The target was the U-box domain of the Arabidopsis thaliana E3 ubiquitin-protein ligase CHIP: EVPDYLCCNITLEIFRDPVISPSGVTYERAAILEHLKKVGKFDPITREKIDPANLVPNLAIKEAVAAYLEKHVWA

The starting design was a 70-residue minibinder: SIAREIFIQSGIIEYFMEYGVTPRHARRLRRRIESALRFAERHGLRRAAEAARGLLEGHRRLVAVAEANN

Predicted structure:
Amino acid sequence: EVPDYLCCNITLEIFRDPVISPSGVTYERAAILEHLKKVGKFDPITREKIDPANLVPNLAIKEAVAAYLEKHVWA
Amino acid sequence: SIAREIFIQSGIIEYFMEYGVTPRHARRLRRRIESALRFAERHGLRRAAEAARGLLEGHRRLVAVAEANN
């Protein structure tokens, strides 16, 4: 199975475009943006206020996903 | 750390309680909690193990609510 650290904390699916919040929690970009639009401008997990402009790509996780997929030949 | 993982799991349960959960997501969350519990028990981390067991109770309630709302 896919390791939990390679999966988004709210979709529970493997990351495609991981972004890290100011609170240090990583989410799938589309999922967190949807949350901020439809629910409220706060981190789903930590409940801290979030400005979408402060979401930063998590390149380490993106590369870890790529390495994982290469070894496991996912479709 | 185990403490951070448990904190994240607690947040996930609360989020799913508010916005719903699919059976697939519920199963994946349960496995994630059980993994944290096994780690805590293996390393003698009593407070973490107790917290993880509490999360399994919360997960049970989450599933019950999801089934009631189908």
């Amino acid at each position: 199975e896919v390791p939990d650290y390679l999966c988004c904390n709210i979709t529970l699916e493997i990351f495609r475009d991981p972004v890290i919040s100011p609170s240090g929690v990583t989410y799938e970009r589309a999922a967190i943006l949807e949350h901020l639009k439809k629910v409220g401008k706060f981190d789903p997990i930590t409940r801290e206020k979030i400005d979408p402009a402060n979401l930063v790509p998590n390149l380490a996780i993106k590369e870890a996903v790529a390495a994982y997929l290469e070894k496991h030949v996912w479709a | 750390s185990i403490a951070r993982e448990i904190f994240i799991q607690s947040g996930i349960i609360e989020y799913f309680m508010e916005y719903g959960v699919t059976p697939r997501h519920a199963r994946r969350l349960r496995r994630r909690i059980e993994s944290a519990l096994r780690f805590a028990e293996r390393h003698g981390l009593r407070r973490a193990a107790e917290a993880a067991r509490g999360l399994l109770e919360g997960h049970r309630r989450l599933v019950a609510v999801a089934e009631a709302n189908n």

The site lay mostly on two target loops, one spanning C7 to E13 and the other carrying F42 and P44 to R47. Helical residues D4, H35 and V39 and strand residues G24 and V25 completed a surface that mixed hydrophobic patches with charged side chains. The binder met it with its first two helices.

All structures and outcomes here were computed rather than measured, with each effect judged at the predicted interface. Each trial was built on and compared with the best design so far, called the parent sequence, and replacements were carried forward only when they improved on it.

Trial 1 made G11V and R31H, and the predicted binding call was a loss. Binder G11, in helix 1, had only grazed target P44 and I45, while R31 in helix 2 had rested against target E1. Valine adds branched bulk and histidine gives up reach and most of the charge, but the variant could not be placed reliably, so the cause stayed open.

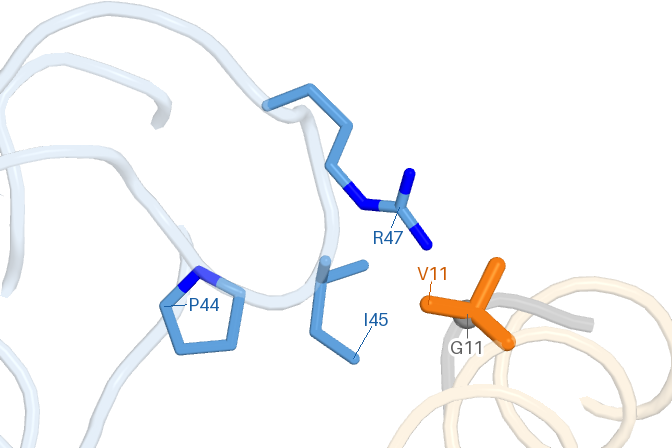
G11V is shown near target P44, I45 and R47, with the old side chain gray, the new one orange and target residues blue. Throughout, dashed lines are the polar contacts of just the one model drawn; the text goes by what most predictions agree on, which may be fewer bonds.

Once I8L and Y19F were in the sequence in trial 2, predicted affinity was about unchanged. In helix 1, binder I8 had packed against target N9, whereas leucine lay against V25 and I45, reasonable partners for an aliphatic side chain. Phenylalanine at binder position 19 kept the contact with target V39, suggesting that this contact did not need the hydroxyl. Neither replacement was retained.

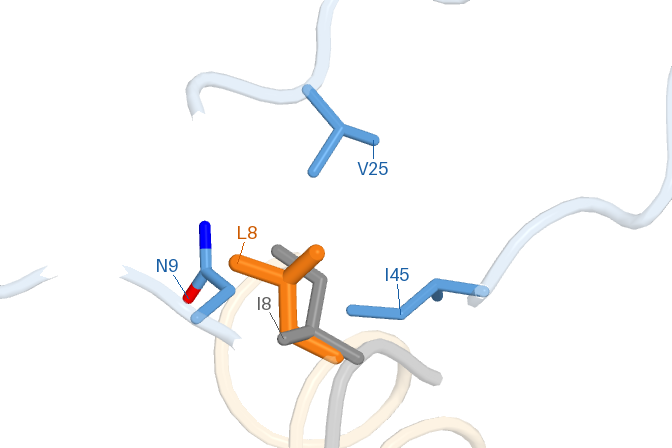
I8L is shown with target N9, V25 and I45.

Under Y19L and R31Y in trial 3, modelled affinity moved sharply downward. Leucine removed the aromatic ring that had met target V39, and tyrosine put a neutral ring where a flexible cation had lain against target E1. Either could have hurt, and no dependable bound structure emerged to distinguish them.

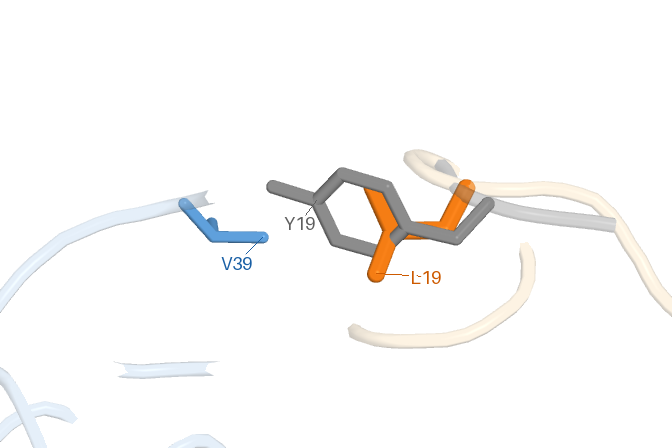
Y19L is shown beside target V39.

For G11K and Y15M in trial 4, the computed call was a loss. Binder Y15, in helix 1, had nestled among target I10, H35 and P44, and flexible methionine may have been a poor substitute for its flat ring. Lysine meanwhile put a long, charged chain where glycine had skirted target P44 and I45. The new contacts could not be established.

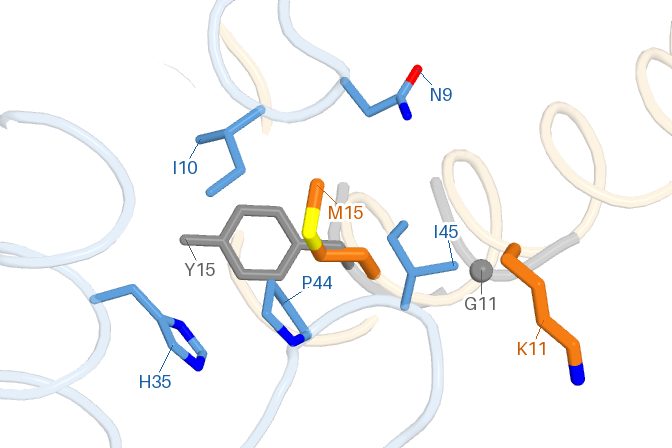
Y15M and G11K are shown with target N9, I10, H35, P44 and I45.

With Y15F and R32H in place in trial 5, expected affinity was much lower. Binder R32, in helix 2, had lain against target D4 and hydrogen-bonded to N9, a span that histidine would probably struggle to cover. Phenylalanine kept the ring at binder position 15 but dropped its hydroxyl. The binding mode became uncertain, and neither change could be blamed alone.

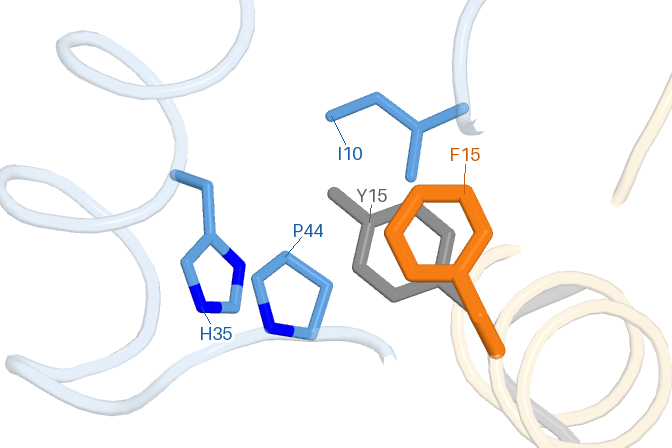
Y15F, laid onto the parent sequence's pose, is shown with target I10, H35 and P44.

Under F7P and E18K in trial 6, predicted affinity fell. In helix 1, binder F7 had contacted target T46, and binder E18 had formed a salt bridge with target R47. Proline tends to disrupt a helix, and lysine would face a like charge. Both were plausible liabilities, although there was no trustworthy pose in which to check them.

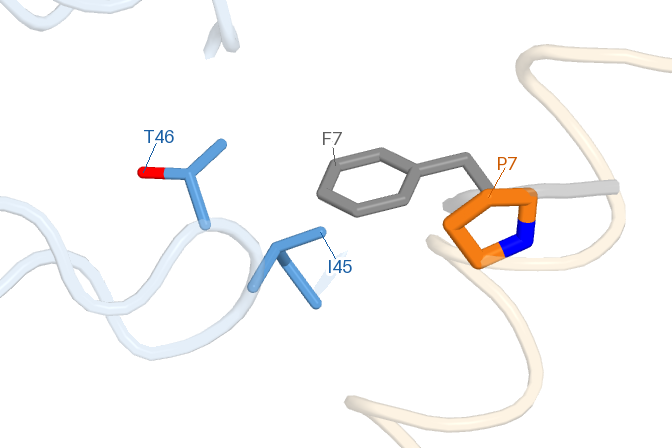
F7P is shown next to target I45 and T46.

Trial 7 paired I12V with Y19F, and the modelled result was a loss of binding. Binder I12, in helix 1, had fitted against target N9 and I45, and valine, one carbon smaller, may have underfilled that space. The earlier tolerance of Y19F beside target V39 pointed toward I12V, but I8L had been present then, and this variant's placement was unresolved.

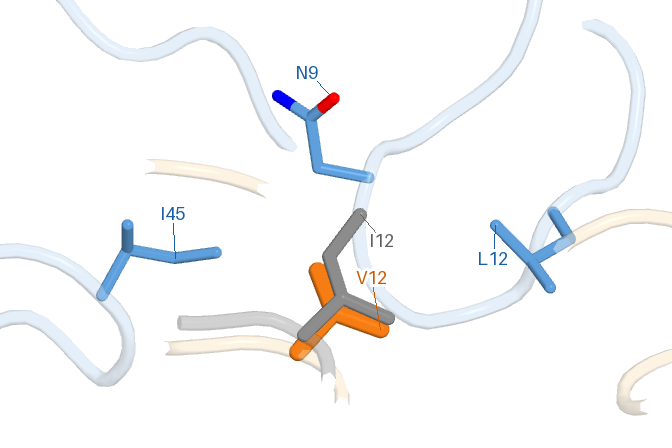
I12V is shown among target N9, L12 and I45.

Once R4V and R32S were introduced in trial 8, computed affinity was far lower. Binder R4, early in helix 1, had hydrogen-bonded to the backbone of target G24, and binder R32 had reached target D4 and N9. Neither short replacement offers arginine's reach or charge, which might explain why the complex had no well-defined arrangement.

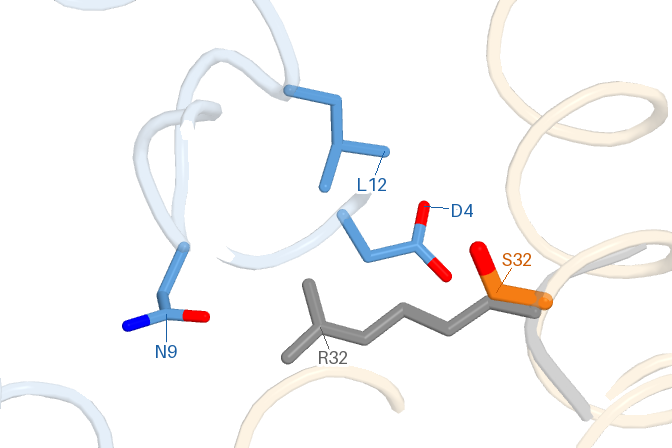
R32S, superimposed on the parent sequence's pose, is shown with target D4, N9 and L12.

Under F7L and I12Y in trial 9, expected affinity dropped steeply. Leucine removed the ring beside target T46, while tyrosine brought a large, polar-tipped ring to the spot where isoleucine had met target N9 and I45. Crowding was a possible cause, but the geometry was too uncertain to confirm it.

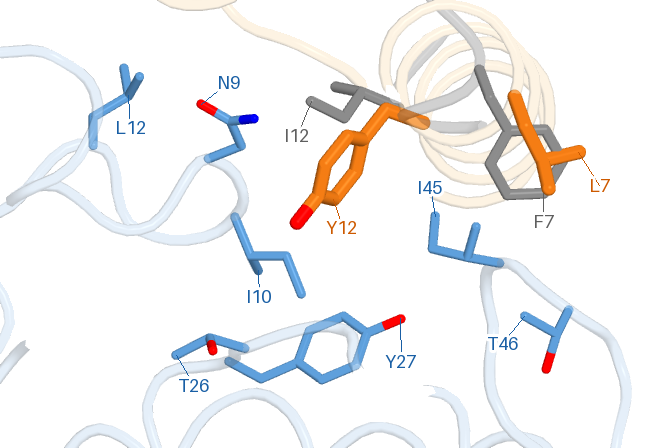
I12Y and F7L are shown with target N9, I10, L12, T26, Y27, I45 and T46.

The predicted call for E14W and R32L in trial 10 was a large loss. Binder E14, in helix 1, had only brushed target R47, and tryptophan exchanged its charge for considerable bulk. A leucine side chain could not reproduce the hydrogen bond from binder R32 to target N9. No convincing pose resulted, as in the earlier pairs that removed this arginine.

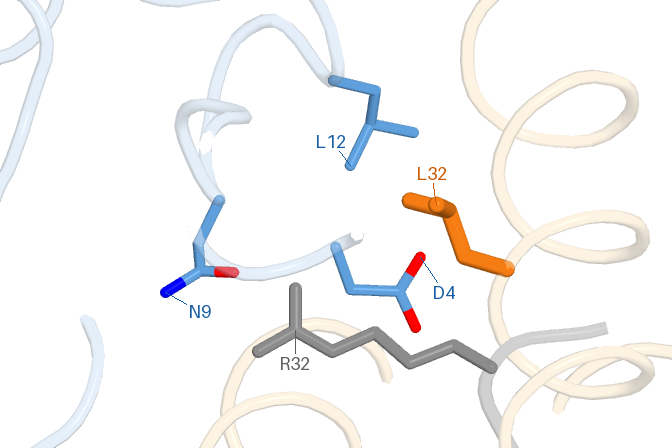
R32L is shown near target D4, N9 and L12.

With F7L and Y15Q in the sequence in trial 11, modelled affinity was much lower. Helix 1 gave up the ring that had touched target T46 and the one that had sat among target I10, H35 and P44. Loss of aromatic packing was a reasonable inference, though where the new side chains settled remained unclear.

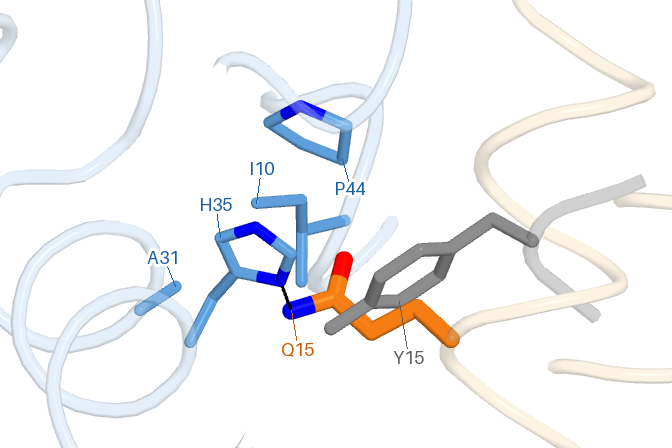
Y15Q is shown with target I10, A31, H35 and P44.

Under F7S and E18Y in trial 12, computed affinity moved downward. Small, polar serine offered little of the surface that phenylalanine had presented to target T46, and neutral tyrosine could not keep the salt bridge to target R47. Without a reliable model of the complex, either explanation remained tentative.

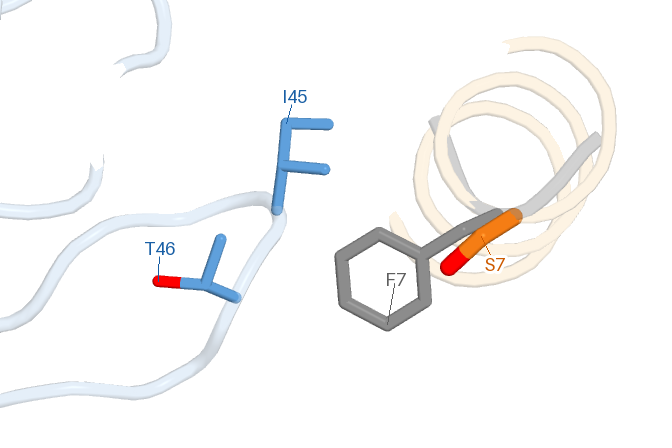
F7S is shown beside target I45 and T46.

Trial 13 made E14D and S35R, and the predicted binding call was a large gain. Binder S35, in helix 2, had made no consistent contact, but arginine lay against target E1 and formed salt bridges with E1 and D4. Aspartate at binder position 14 just grazed target R47, as glutamate had. A long cation reaching the target's acidic N-terminal stretch seemed the likelier cause, although it was not tested alone. Both replacements entered the parent sequence.

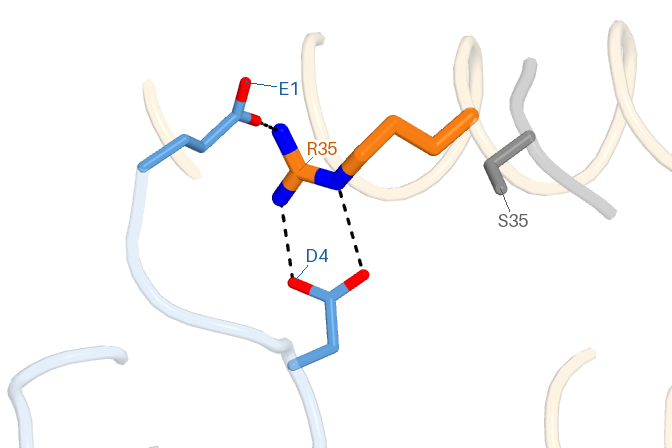
S35R is shown with target E1 and D4.

Once Y15T and R24Q were added in trial 14, expected affinity was far lower. In the updated parent sequence, binder Y15 had hydrogen-bonded to target H35 as well as packing with I10, H35 and P44. Binder R24, in helix 2, had formed a salt bridge with target E13. Threonine probably lacked the reach and glutamine lacked the charge, but the variant's own contacts were indeterminate.

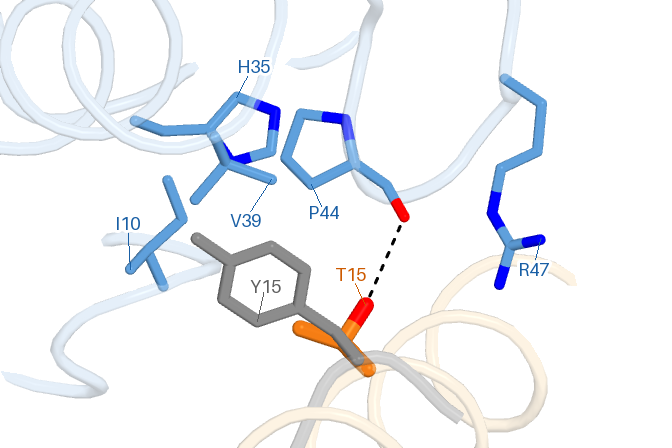
Y15T is shown with target I10, H35, V39, P44 and R47.

Under I12V and R35M in trial 15, predicted affinity fell sharply. Valine shortened the side chain lying against target N9, while methionine kept much of arginine's length without the charge that had paired with target E1 and D4. This fitted an electrostatic role for binder R35, but I12V had appeared in a losing pair before, and no secure pose was found.

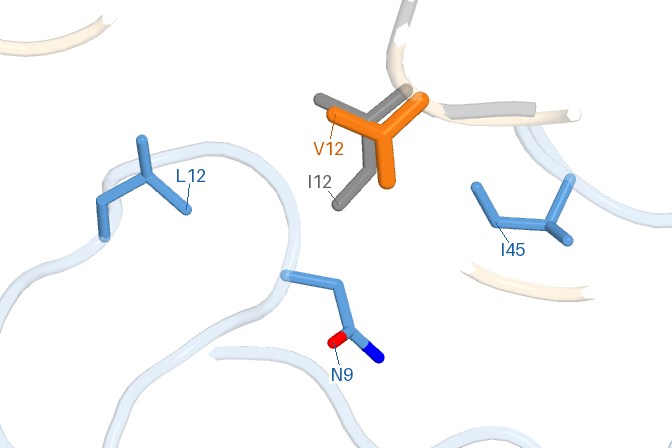
I12V is shown near target N9, L12 and I45.

For R4S and G11L in trial 16, the computed call was a large loss. Serine lost the hydrogen bond to the target G24 backbone and found no steady partner, while leucine packed against target I45. Binder Y19 and R28 gained contacts with target F42 and E13, respectively, and binder R32 gained a salt bridge to target D4. However, binder F7 and I8 lost their packing with target T46 and N9. The early part of helix 1 may have been loosened or wedged away, at a cost the new contacts did not repay.

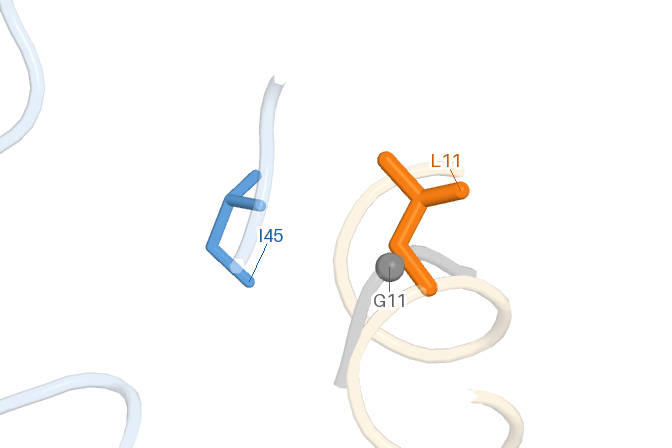
G11L is shown next to target I45.

With H25Q and E50R in place in trial 17, modelled affinity was much higher. Binder H25, in helix 2, had touched target T11 and hydrogen-bonded to its backbone. Glutamine bonded to the backbone of target I10 instead, and nearby binder R28 gained packing against target E13, so the flexible amide may have suited this loop better. Binder position 50, in helix 3, had no steady target contact before or after, though its charge reversal could have acted indirectly. The effects were not separated, and both replacements joined the parent sequence.

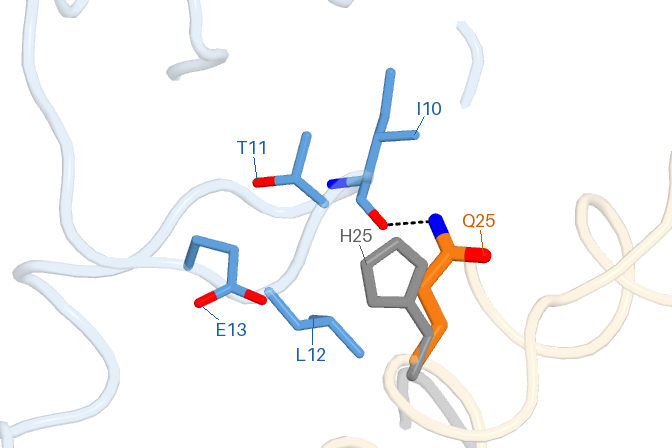
H25Q is shown with target I10, T11, L12 and E13.

Under Y15W and R24G in trial 18, predicted affinity moved steeply downward. Tryptophan packed among target I10, H35 and P44 but lacked tyrosine's hydrogen bond to H35, and glycine gave up both the packing and the salt bridge with target E13. Binder Q25 also lost its bond to target I10, and binder R28 its packing with target E13. Since glycine favors helices poorly, this stretch of helix 2 may have become less well seated.

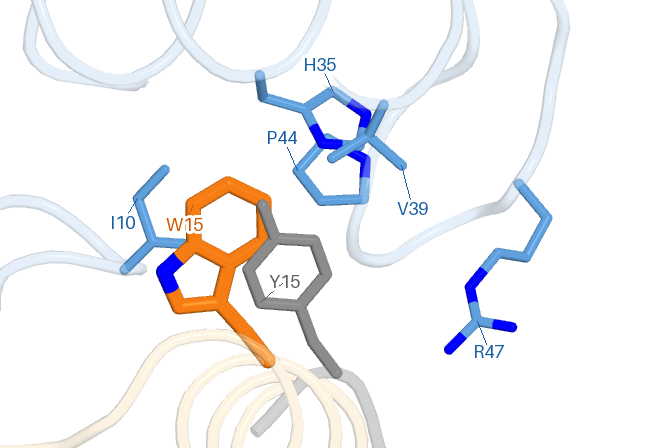
Y15W is shown with target I10, H35, V39, P44 and R47.

The best design overall came from trial 17, carried E14D, H25Q, S35R and E50R, and was predicted to bind far better than the start: SIAREIFIQSGIIDYFMEYGVTPRQARRLRRRIERALRFAERHGLRRAARAARGLLEGHRRLVAVAEANN

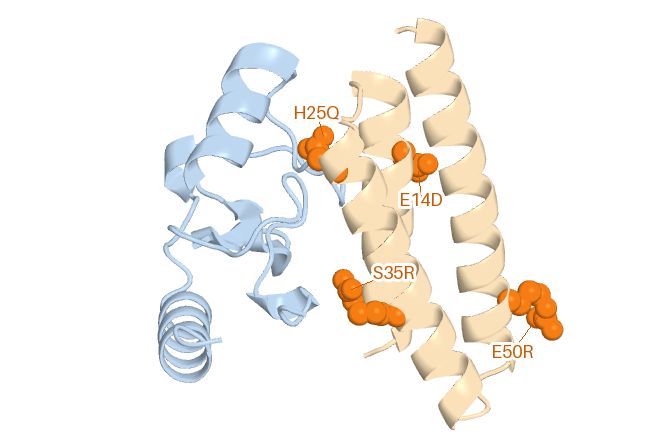
The whole final complex is shown with the target pale blue, the binder pale orange and the side chains that differ from the start as orange spheres.

Taken together, the predictions favored a binder with a largely hydrophobic face on helix 1. That meant an aromatic F7 against target I45 and T46, aliphatic I8 and I12 against target N9, F16 against target L12, and an aromatic residue at 19 against target V39 and F42. Tyrosine suited binder position 15, combining ring packing with a hydrogen bond to target H35. Polar contacts flanked this face, from binder R4 to the target G24 backbone and from binder E18 to target R47. Leucine at binder position 8 and phenylalanine at 19 were tolerated together.

On helix 2, the predictions favored long, positively charged side chains facing the target's acids: R24 and R28 at target E13, R32 at target D4 and N9, and R35 at target D4. Among them, a glutamine at binder position 25 reached the backbone of the target loop. Because all replacements came in pairs, these individual preferences remained inferences. The predictions argued against adding bulk at binder G11, resizing I12, replacing Y15, removing the rings at 7 or 19, losing the acid at 18, or giving up the arginines that reached the target's backbone and acidic side chains.